Design review of a minibinder against a DUF3015 domain-containing protein

The target is a DUF3015 domain-containing protein from Hyphomonadaceae, or possibly one domain of it.

Target sequence: MCLLAVASCEQETSERHSSAGINETQIRLIANDLAVEKGMNLLCEANGEDNLSTFMEELRHSGISKEVRESIAADSVVMMNKISTEEPEYICTPEMFESSAIRVAEARKKWDEMRGITQ

Starting binder sequence: EEKEIFEYLLEYLRSSRSFFFDPAFIKRLSSNSSSSSFRFFRASSLSGASENSEEIFLRVLERLEKSKMSEEKKIKLLTILLELLKIIN

In silico complex, binder last:
């Protein structure tokens, strides 16, 4: 039984530098979750909060380069496009909105932690 | 000069080599935009956006052109992109 070999491969592939690369990757993951929220609100014609725009304003003051911020804005709209092509019946459910709310809350918490802000 | 703003937007978009922006699409953009959304789109274009912002806009336009969604929804997403680009500037 060689399950340990598989676990070893997973350990090597999951090893990451905890340097600046993690910060940019985490920022892009945060933006992605907020873009999904906005895309769902658009698809489902919901009156949800616009956490993506709030995040972008905060990015403006974060020291992140303009080029990276513009890339994130573009990628966010691409994500909203992907969501907008989904069938509303599968996306516009209480379960999906609850899942999104959990992800958005975690994204906001992580962003605050990265900025040294206590909630 | 309102029609001239539309012509400016048309010329700006046509330089992207996109056939997606034919007169029928532009007419829908005009008819589906709210007054505030349309004025925001116009103001953002007139603000002298950076070359990088223009390149970002064109990249997204190319993606949306291939997308299987209504023209009205594509216009809304483009408006949102311009809002975000202004916010981060």
């Amino acid at each position: 039984m060689c399950l340990l070999a598989v676990a070893s491969c997973e350990q090597e592939t999951s090893e990451r530098h905890s340097s600046a690369g993690i910060n940019e990757t985490q920022i892009r993951l945060i933006a992605n979750d907020l873009a999904v929220e906005k895309g769902m609100n658009l698809l489902c014609e919901a009156n949800g909060e616009d956490n993506l725009s709030t995040f972008m304003e905060e990015l403006r003051h974060s020291g992140i380069s303009k080029e990276v911020r513009e890339s994130i804005a573009a990628d966010s709209v691409v994500m909203m496009n992907k969501i907008s092509t989904e069938e509303p019946e599968y996306i516009c459910t209480p379960e999906m909105f609850e899942s999104s709310a959990i992800r958005v809350a975690e994204a906001r918490k992580k962003w605050d932690e990265m900025r040294g802000i206590t909630q | 000069e309102e029609k001239e703003i539309f012509e400016y937007l048309l010329e700006y978009l046509r330089s992207s080599r996109s056939f997606f922006f034919d007169p029928a699409f532009i007419k829908r953009l005009s008819s589906n935009s709210s007054s505030s959304s349309f004025r925001f789109f116009r103001a953002s274009s007139l603000s002298g956006a950076s070359e990088n912002s223009e390149e970002i806009f064109l990249r997204v336009l190319e993606r949306l052109e291939k997308s299987k969604m209504s023209e009205e929804k594509k216009i809304k997403l483009l408006t949102i992109l311009l809002e975000l680009l202004k916010i981060i500037n």

All structures and outcomes here come from computer prediction rather than measurement, and real binding may differ.

In the L81F design, the predicted association with the target is far weaker than in the starting binder, which remains the current lead. The binder's Leu81, in helix 6, rests against target Val77, whereas the phenylalanine version finds no reliable placement. The ring may be too bulky for a spot that suits leucine.

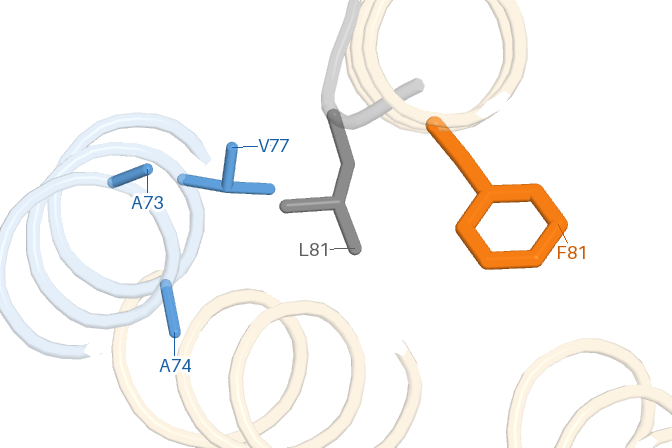
L81F overlaid on the earlier pose near target Ala73, Ala74 and Val77, with the old side chain gray, the new one orange and target residues blue. These views use one predicted model apiece and draw its polar contacts as dashes; only those that persist from model to model count as bonds in the text.

The I56N design is predicted to bind more tightly than the starting binder and becomes the current lead. In helix 5, Ile56 lies against target Glu70 and Ala74. Asparagine keeps only the alanine contact, while the binder's Leu84 gains one with target Met56. A polar side chain may be a better neighbor for the charged glutamate, although no new hydrogen bond appears.

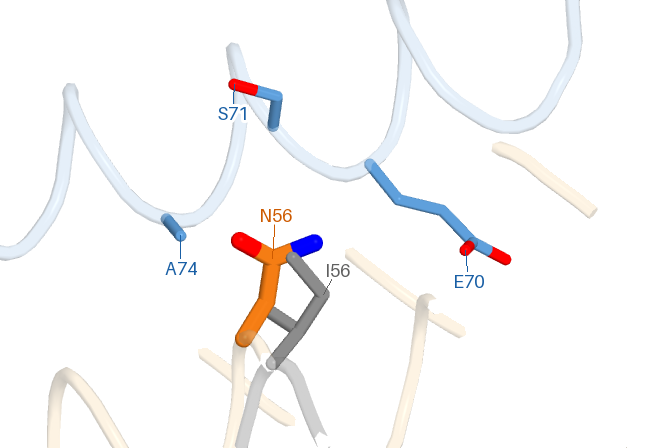
I56N beside target Glu70, Ser71 and Ala74.

With E2K and K73E together, the binder is expected to fall far below the current lead, and both are dropped. Glu2, in a loop, has no steady target contact at this stage, and Lys73 in helix 6 only grazes target Leu43. After the two charge reversals, no dependable complex emerges. Such sparse contacts do not explain the loss, and neither mutation can be singled out.

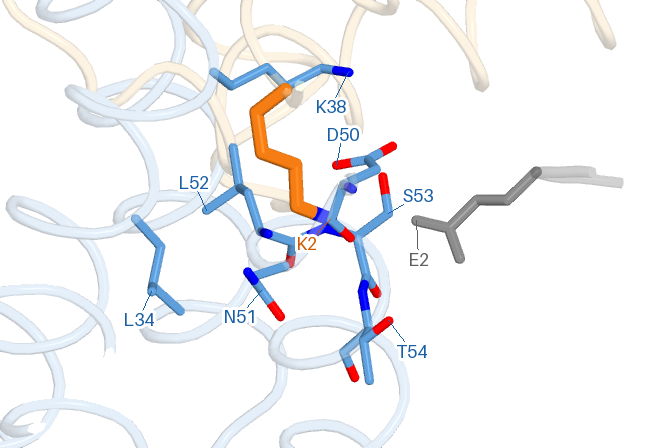
E2K overlaid on the earlier pose, with target Leu34, Lys38 and Asp50 through Thr54.

R63T produces tighter predicted binding and joins I56N in the current lead. Arg63 in helix 5 leans on target Val78, and in the starting binder it also sits near the like charge of target Lys82. Threonine contacts target Asn81 instead, and the binder's Ile87 gains a backbone hydrogen bond to target Arg60. A short, neutral side chain plausibly lets the helix settle more comfortably here.

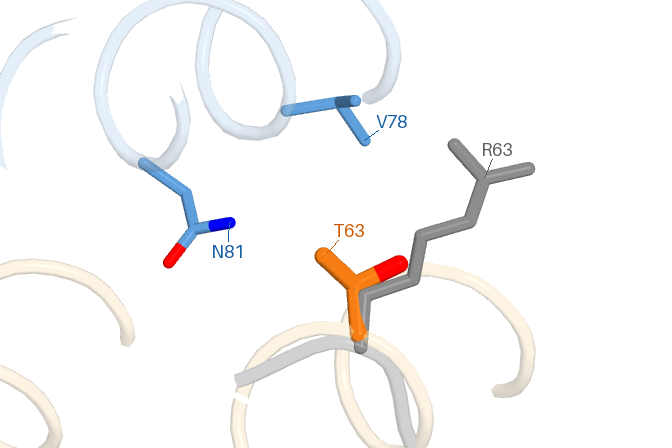
R63T with target Val78 and Asn81.

Predicted affinity after L77Q is sharply reduced, so the leucine stays. From helix 6, Leu77 presses against target Met80 and Asn81, and with glutamine the binder has no well-defined position on the target. The likely cost is putting a polar amide where a hydrophobic side chain covers the methionine.

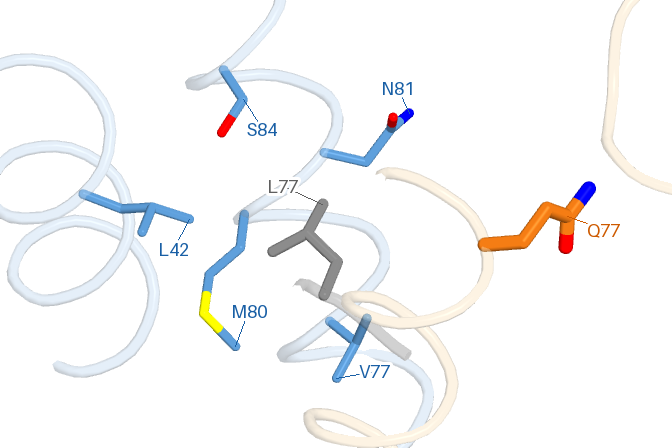
L77Q overlaid on the earlier pose among target Leu42, Val77, Met80, Asn81 and Ser84.

In the I87V design, the modelled association is weaker than in the current lead, which is retained. Ile87, late in helix 6, packs against target Met56 and Glu57 and makes its backbone hydrogen bond to Arg60. Valine only brushes those residues and target Ser53. The binder's Leu84 picks up a contact with that serine, but being one carbon shorter apparently leaves valine unable to hold this end of the helix as well.

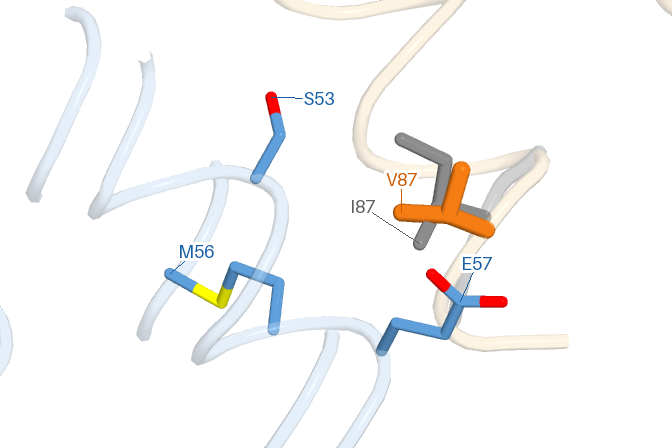
I87V facing target Ser53, Met56 and Glu57.

The K73S design is predicted to bind far less tightly than the current lead and is set aside. The binder's Lys73 has no steady target contact in the lead, yet serine leaves the complex without a credible pose. The contacts offer no explanation. Since the design containing K73E also falls steeply, the lysine may support the binder's own helix or charge balance.

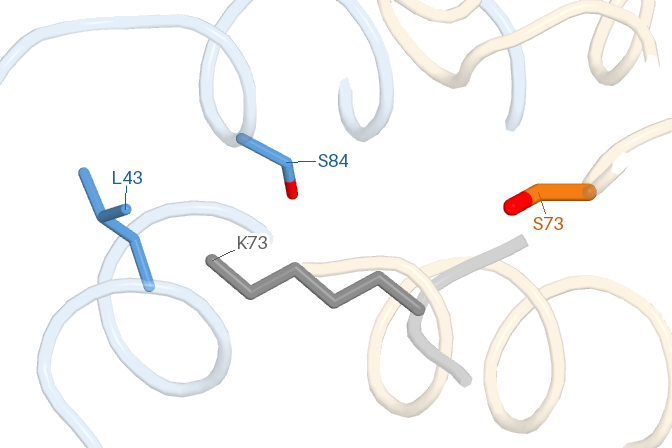
K73S overlaid on the earlier pose near target Leu43 and Ser84.

With I80Q and N89W, the binder is expected to rank far below the current lead, and neither is kept. Ile80 in helix 6 nestles against target Lys38, Leu42 and Met80, while the terminal Asn89 only skims target Arg60, Lys66 and Glu70. The double mutant cannot be placed with confidence. Making a hydrophobic contact polar is a plausible cause, but the large tryptophan could also be responsible.

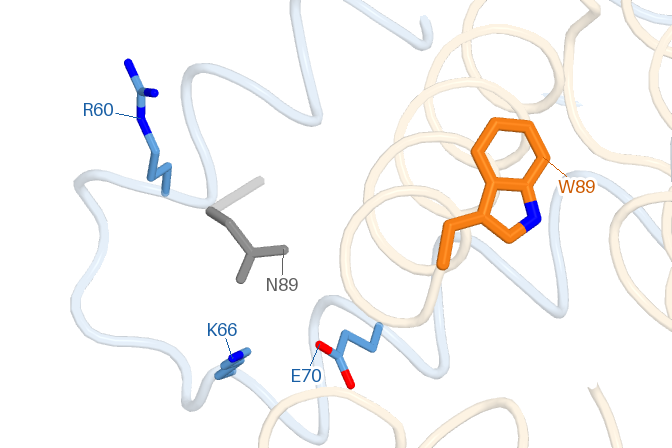
N89W overlaid on the earlier pose near target Arg60, Lys66 and Glu70.

Pairing S67Q with N89W produces much weaker predicted binding, leaving the current lead in place. Ser67, in the loop between helices 5 and 6, hydrogen bonds to target Asn81, whereas glutamine merely rests against it. Trp89 gains a hydrogen bond to target Glu70, but the binder's Met69 loses touch with Asn81. The binder's Glu2, which in this lead forms a salt bridge with target Lys66 and lies near Glu70, leaves both. The lost serine bond may matter, though tryptophan is common to two steep declines and neither mutation is tested alone.

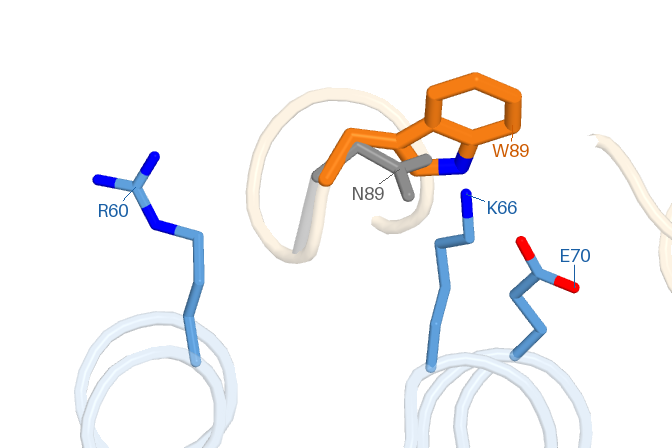
N89W with target Arg60, Lys66 and Glu70.

Predicted affinity after S53I and L84T is greatly reduced, and the pair is discarded. Ser53 in helix 5 hydrogen bonds to target Glu70, and Leu84 in helix 6 lies against target Met56. With both replaced, no trustworthy pose remains. Isoleucine lacks the hydroxyl for that bond, and threonine offers less hydrophobic surface than leucine, so either could contribute.

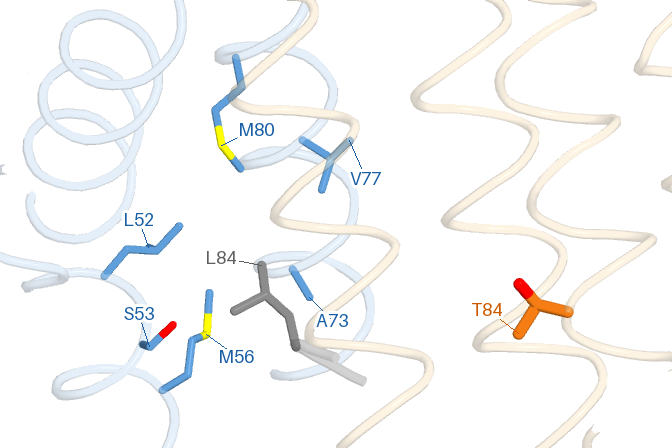
L84T overlaid on the earlier pose among target Leu52, Ser53, Met56, Ala73, Val77 and Met80.

In the M69T design, the predicted association is about as strong as in the current lead, so the mutation is not carried forward. Met69, in the connecting loop, packs against target Asn81 and Ser84, and threonine trades this for a hydrogen bond to Asn81. The binder's Leu77 gains contact with target Val77, while its Ile87 loses the backbone bond to target Arg60. These gains and losses seem to cancel.

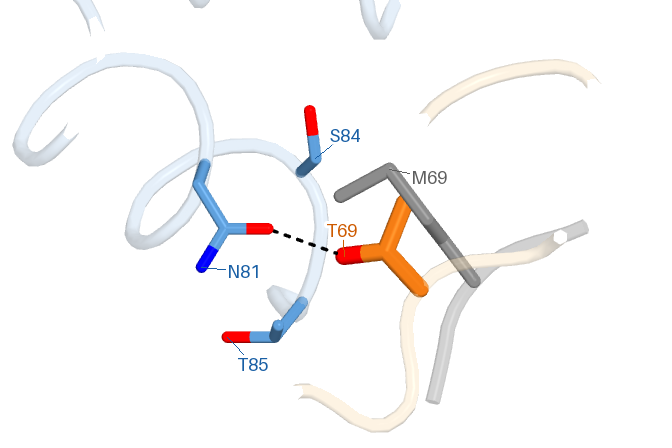
M69T beside target Asn81, Ser84 and Thr85.

The design combining L9P and M69I is predicted to bind more tightly and becomes the current lead, retaining I56N and R63T. Position 9 lies in a binder loop and has no steady target contact as either leucine or proline. Ile69 shifts the methionine's packing from target Asn81 and Ser84 to Ser84 and Thr85, where a compact, branched side chain may fit well. The binder's Glu2 loses both its salt bridge to target Lys66 and its unfavorable proximity to Glu70, so that bridge appears dispensable. Proline could act indirectly, and the credit cannot be divided.

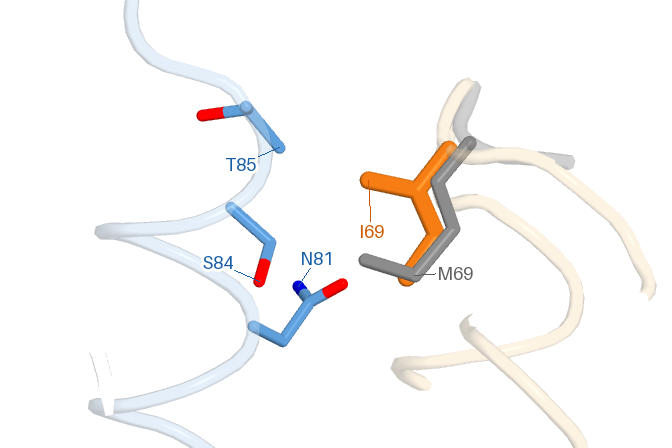
M69I beside target Asn81, Ser84 and Thr85.

With L84F, the binder is expected to rank alongside the current lead, which keeps its leucine. Leu84 now contacts target Met56 and Ala73, and phenylalanine reaches beyond these to Lys38, Leu52, Ser53 and Val77. The binder's Asn89 also gains a backbone hydrogen bond to target Arg60. However, binder Asn56, Val60 and Ile80 lose contact with target Ser71, Val77 and Leu42, respectively. The ring seems to fit at its neighbors' expense.

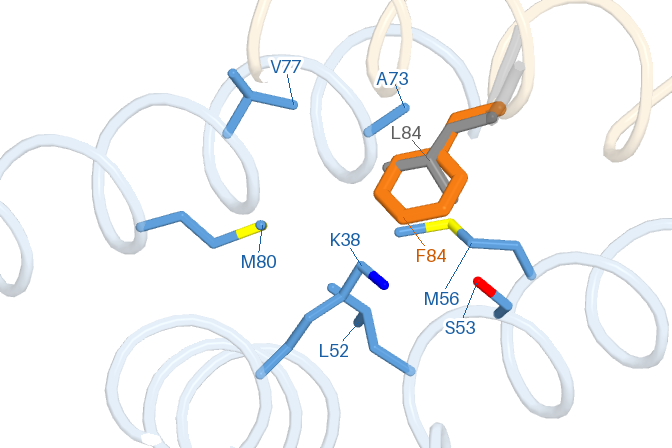
L84F among target Lys38, Leu52, Ser53, Met56, Ala73, Val77 and Met80.

S50T together with L77Q produces weaker predicted binding, and neither is adopted. Position 50 in helix 5 makes no steady target contact before or after. This time Gln77 is placed, lying against target Asn81 and hydrogen bonding to it and to Ser84, but leucine's contact with Met80 is gone. Given the earlier result for L77Q alone, the new polar bonds probably fail to repay the lost hydrophobic packing.

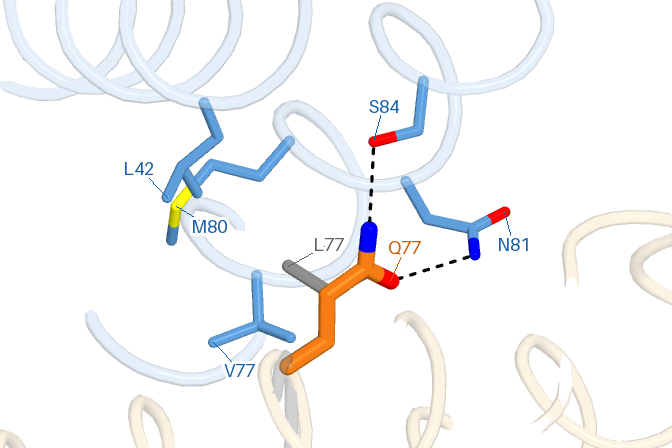
L77Q among target Leu42, Val77, Met80, Asn81 and Ser84.

Predicted affinity after S53E is essentially unchanged, and the current lead keeps its serine. In place of the serine's hydrogen bond to target Glu70, Glu53 makes a backbone hydrogen bond and packs against that residue, bringing like charges together. The binder's Asn52 gains hydrogen bonds to target Glu70 and the backbone of Glu67, and its Asn89 gains a backbone bond to target Arg60. Repulsion may offset these additions.

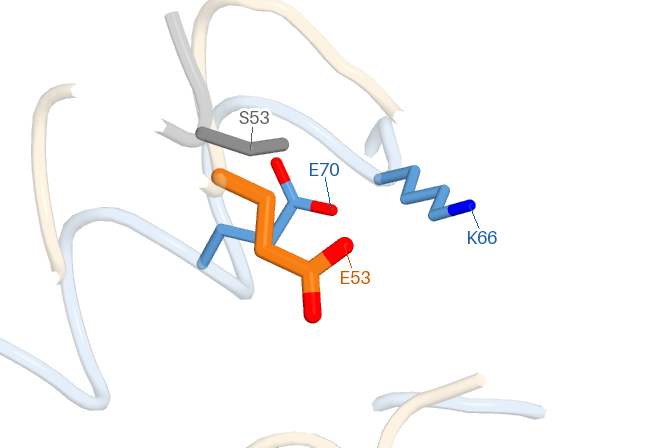
S53E near target Lys66 and Glu70.

In the N89T design, the modelled association is about as strong as in the current lead, which stands. The binder's Asn89 lightly touches target Arg60, Lys66, Arg69 and Glu70, and threonine grazes only Arg60 and Lys66. Although the pose shifts, this loosely engaged terminus seems to tolerate a small polar replacement.

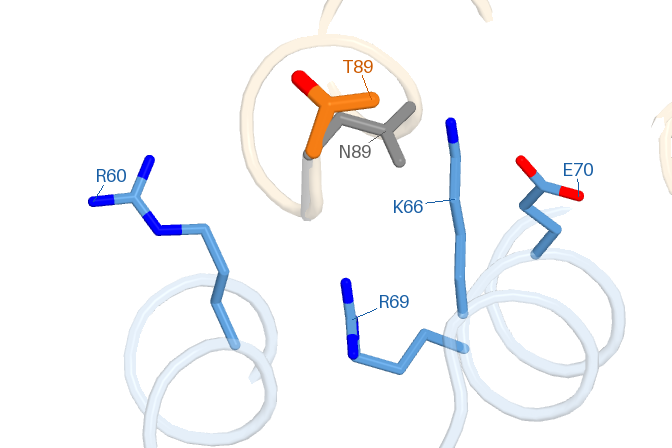
N89T near target Arg60, Lys66, Arg69 and Glu70.

The L77F design is predicted to bind less tightly than the current lead and is not kept. Phenylalanine preserves leucine's contacts with target Met80 and Asn81 and adds Ser84, but binder Ile69 loses target Thr85 and binder Ile80 loses target Leu42. Together with the glutamine results, this suggests that size matters here as well as hydrophobicity.

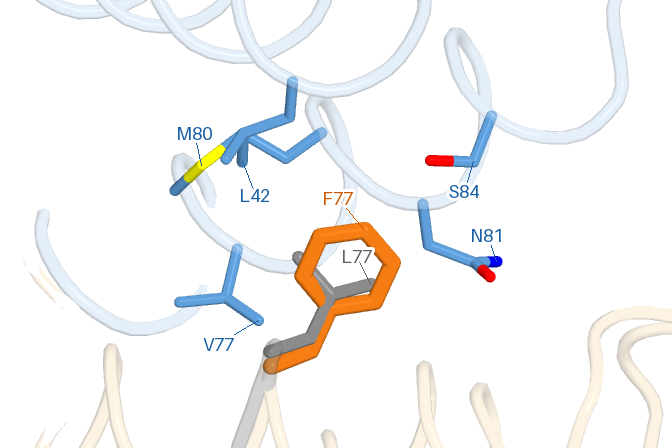
L77F among target Leu42, Val77, Met80, Asn81 and Ser84.

The best design overall carries L9P, I56N, R63T and M69I. It is predicted to bind far better than the starting binder, with a confidently modelled interface.

Final binder sequence: EEKEIFEYPLEYLRSSRSFFFDPAFIKRLSSNSSSSSFRFFRASSLSGASENSEENFLRVLETLEKSKISEEKKIKLLTILLELLKIIN

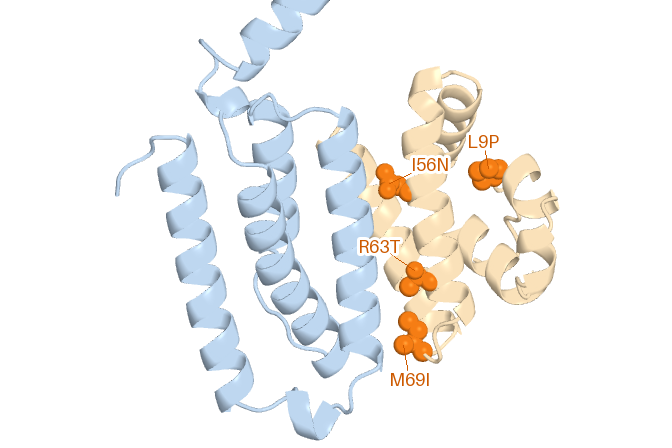
The final complex, with the target pale blue, the binder pale orange and side chains that differ from the start shown as orange spheres.

The predictions favor a binder that lays aliphatic side chains from helix 6 across the target's helices. Leu77 and Ile80 cover target Met80, with Ile80 and Lys76 reaching target Leu42. Leu81 meets target Ala73 and Val77, and Leu84, Ile87 and Ile88 gather around target Met56. Backbone hydrogen bonds from binder Ile87 and Ile88 to target Arg60 and Arg69 secure the far end. Along helix 5 and the following loop, the favored contacts are more polar: Ser53 bonds to target Glu70, Arg59 pairs with target Asp75, and Ser67 bonds to target Asn81. Modest, neutral side chains suit binder positions 56 and 63, beside target Ala74 and Val78, and isoleucine at 69 is compatible with target Ser84 and Thr85.

The predictions disfavor phenylalanine at binder positions 77 and 81, glutamine at 77, shortening Ile87, and replacing Lys73 despite its lack of steady contact. Polar residues at 80 and 84, isoleucine at 53, glutamine at 67 and tryptophan at 89 are suspect, though seen only in pairs. Extra contacts alone bring no expected gain when they displace neighboring ones or crowd like charges together.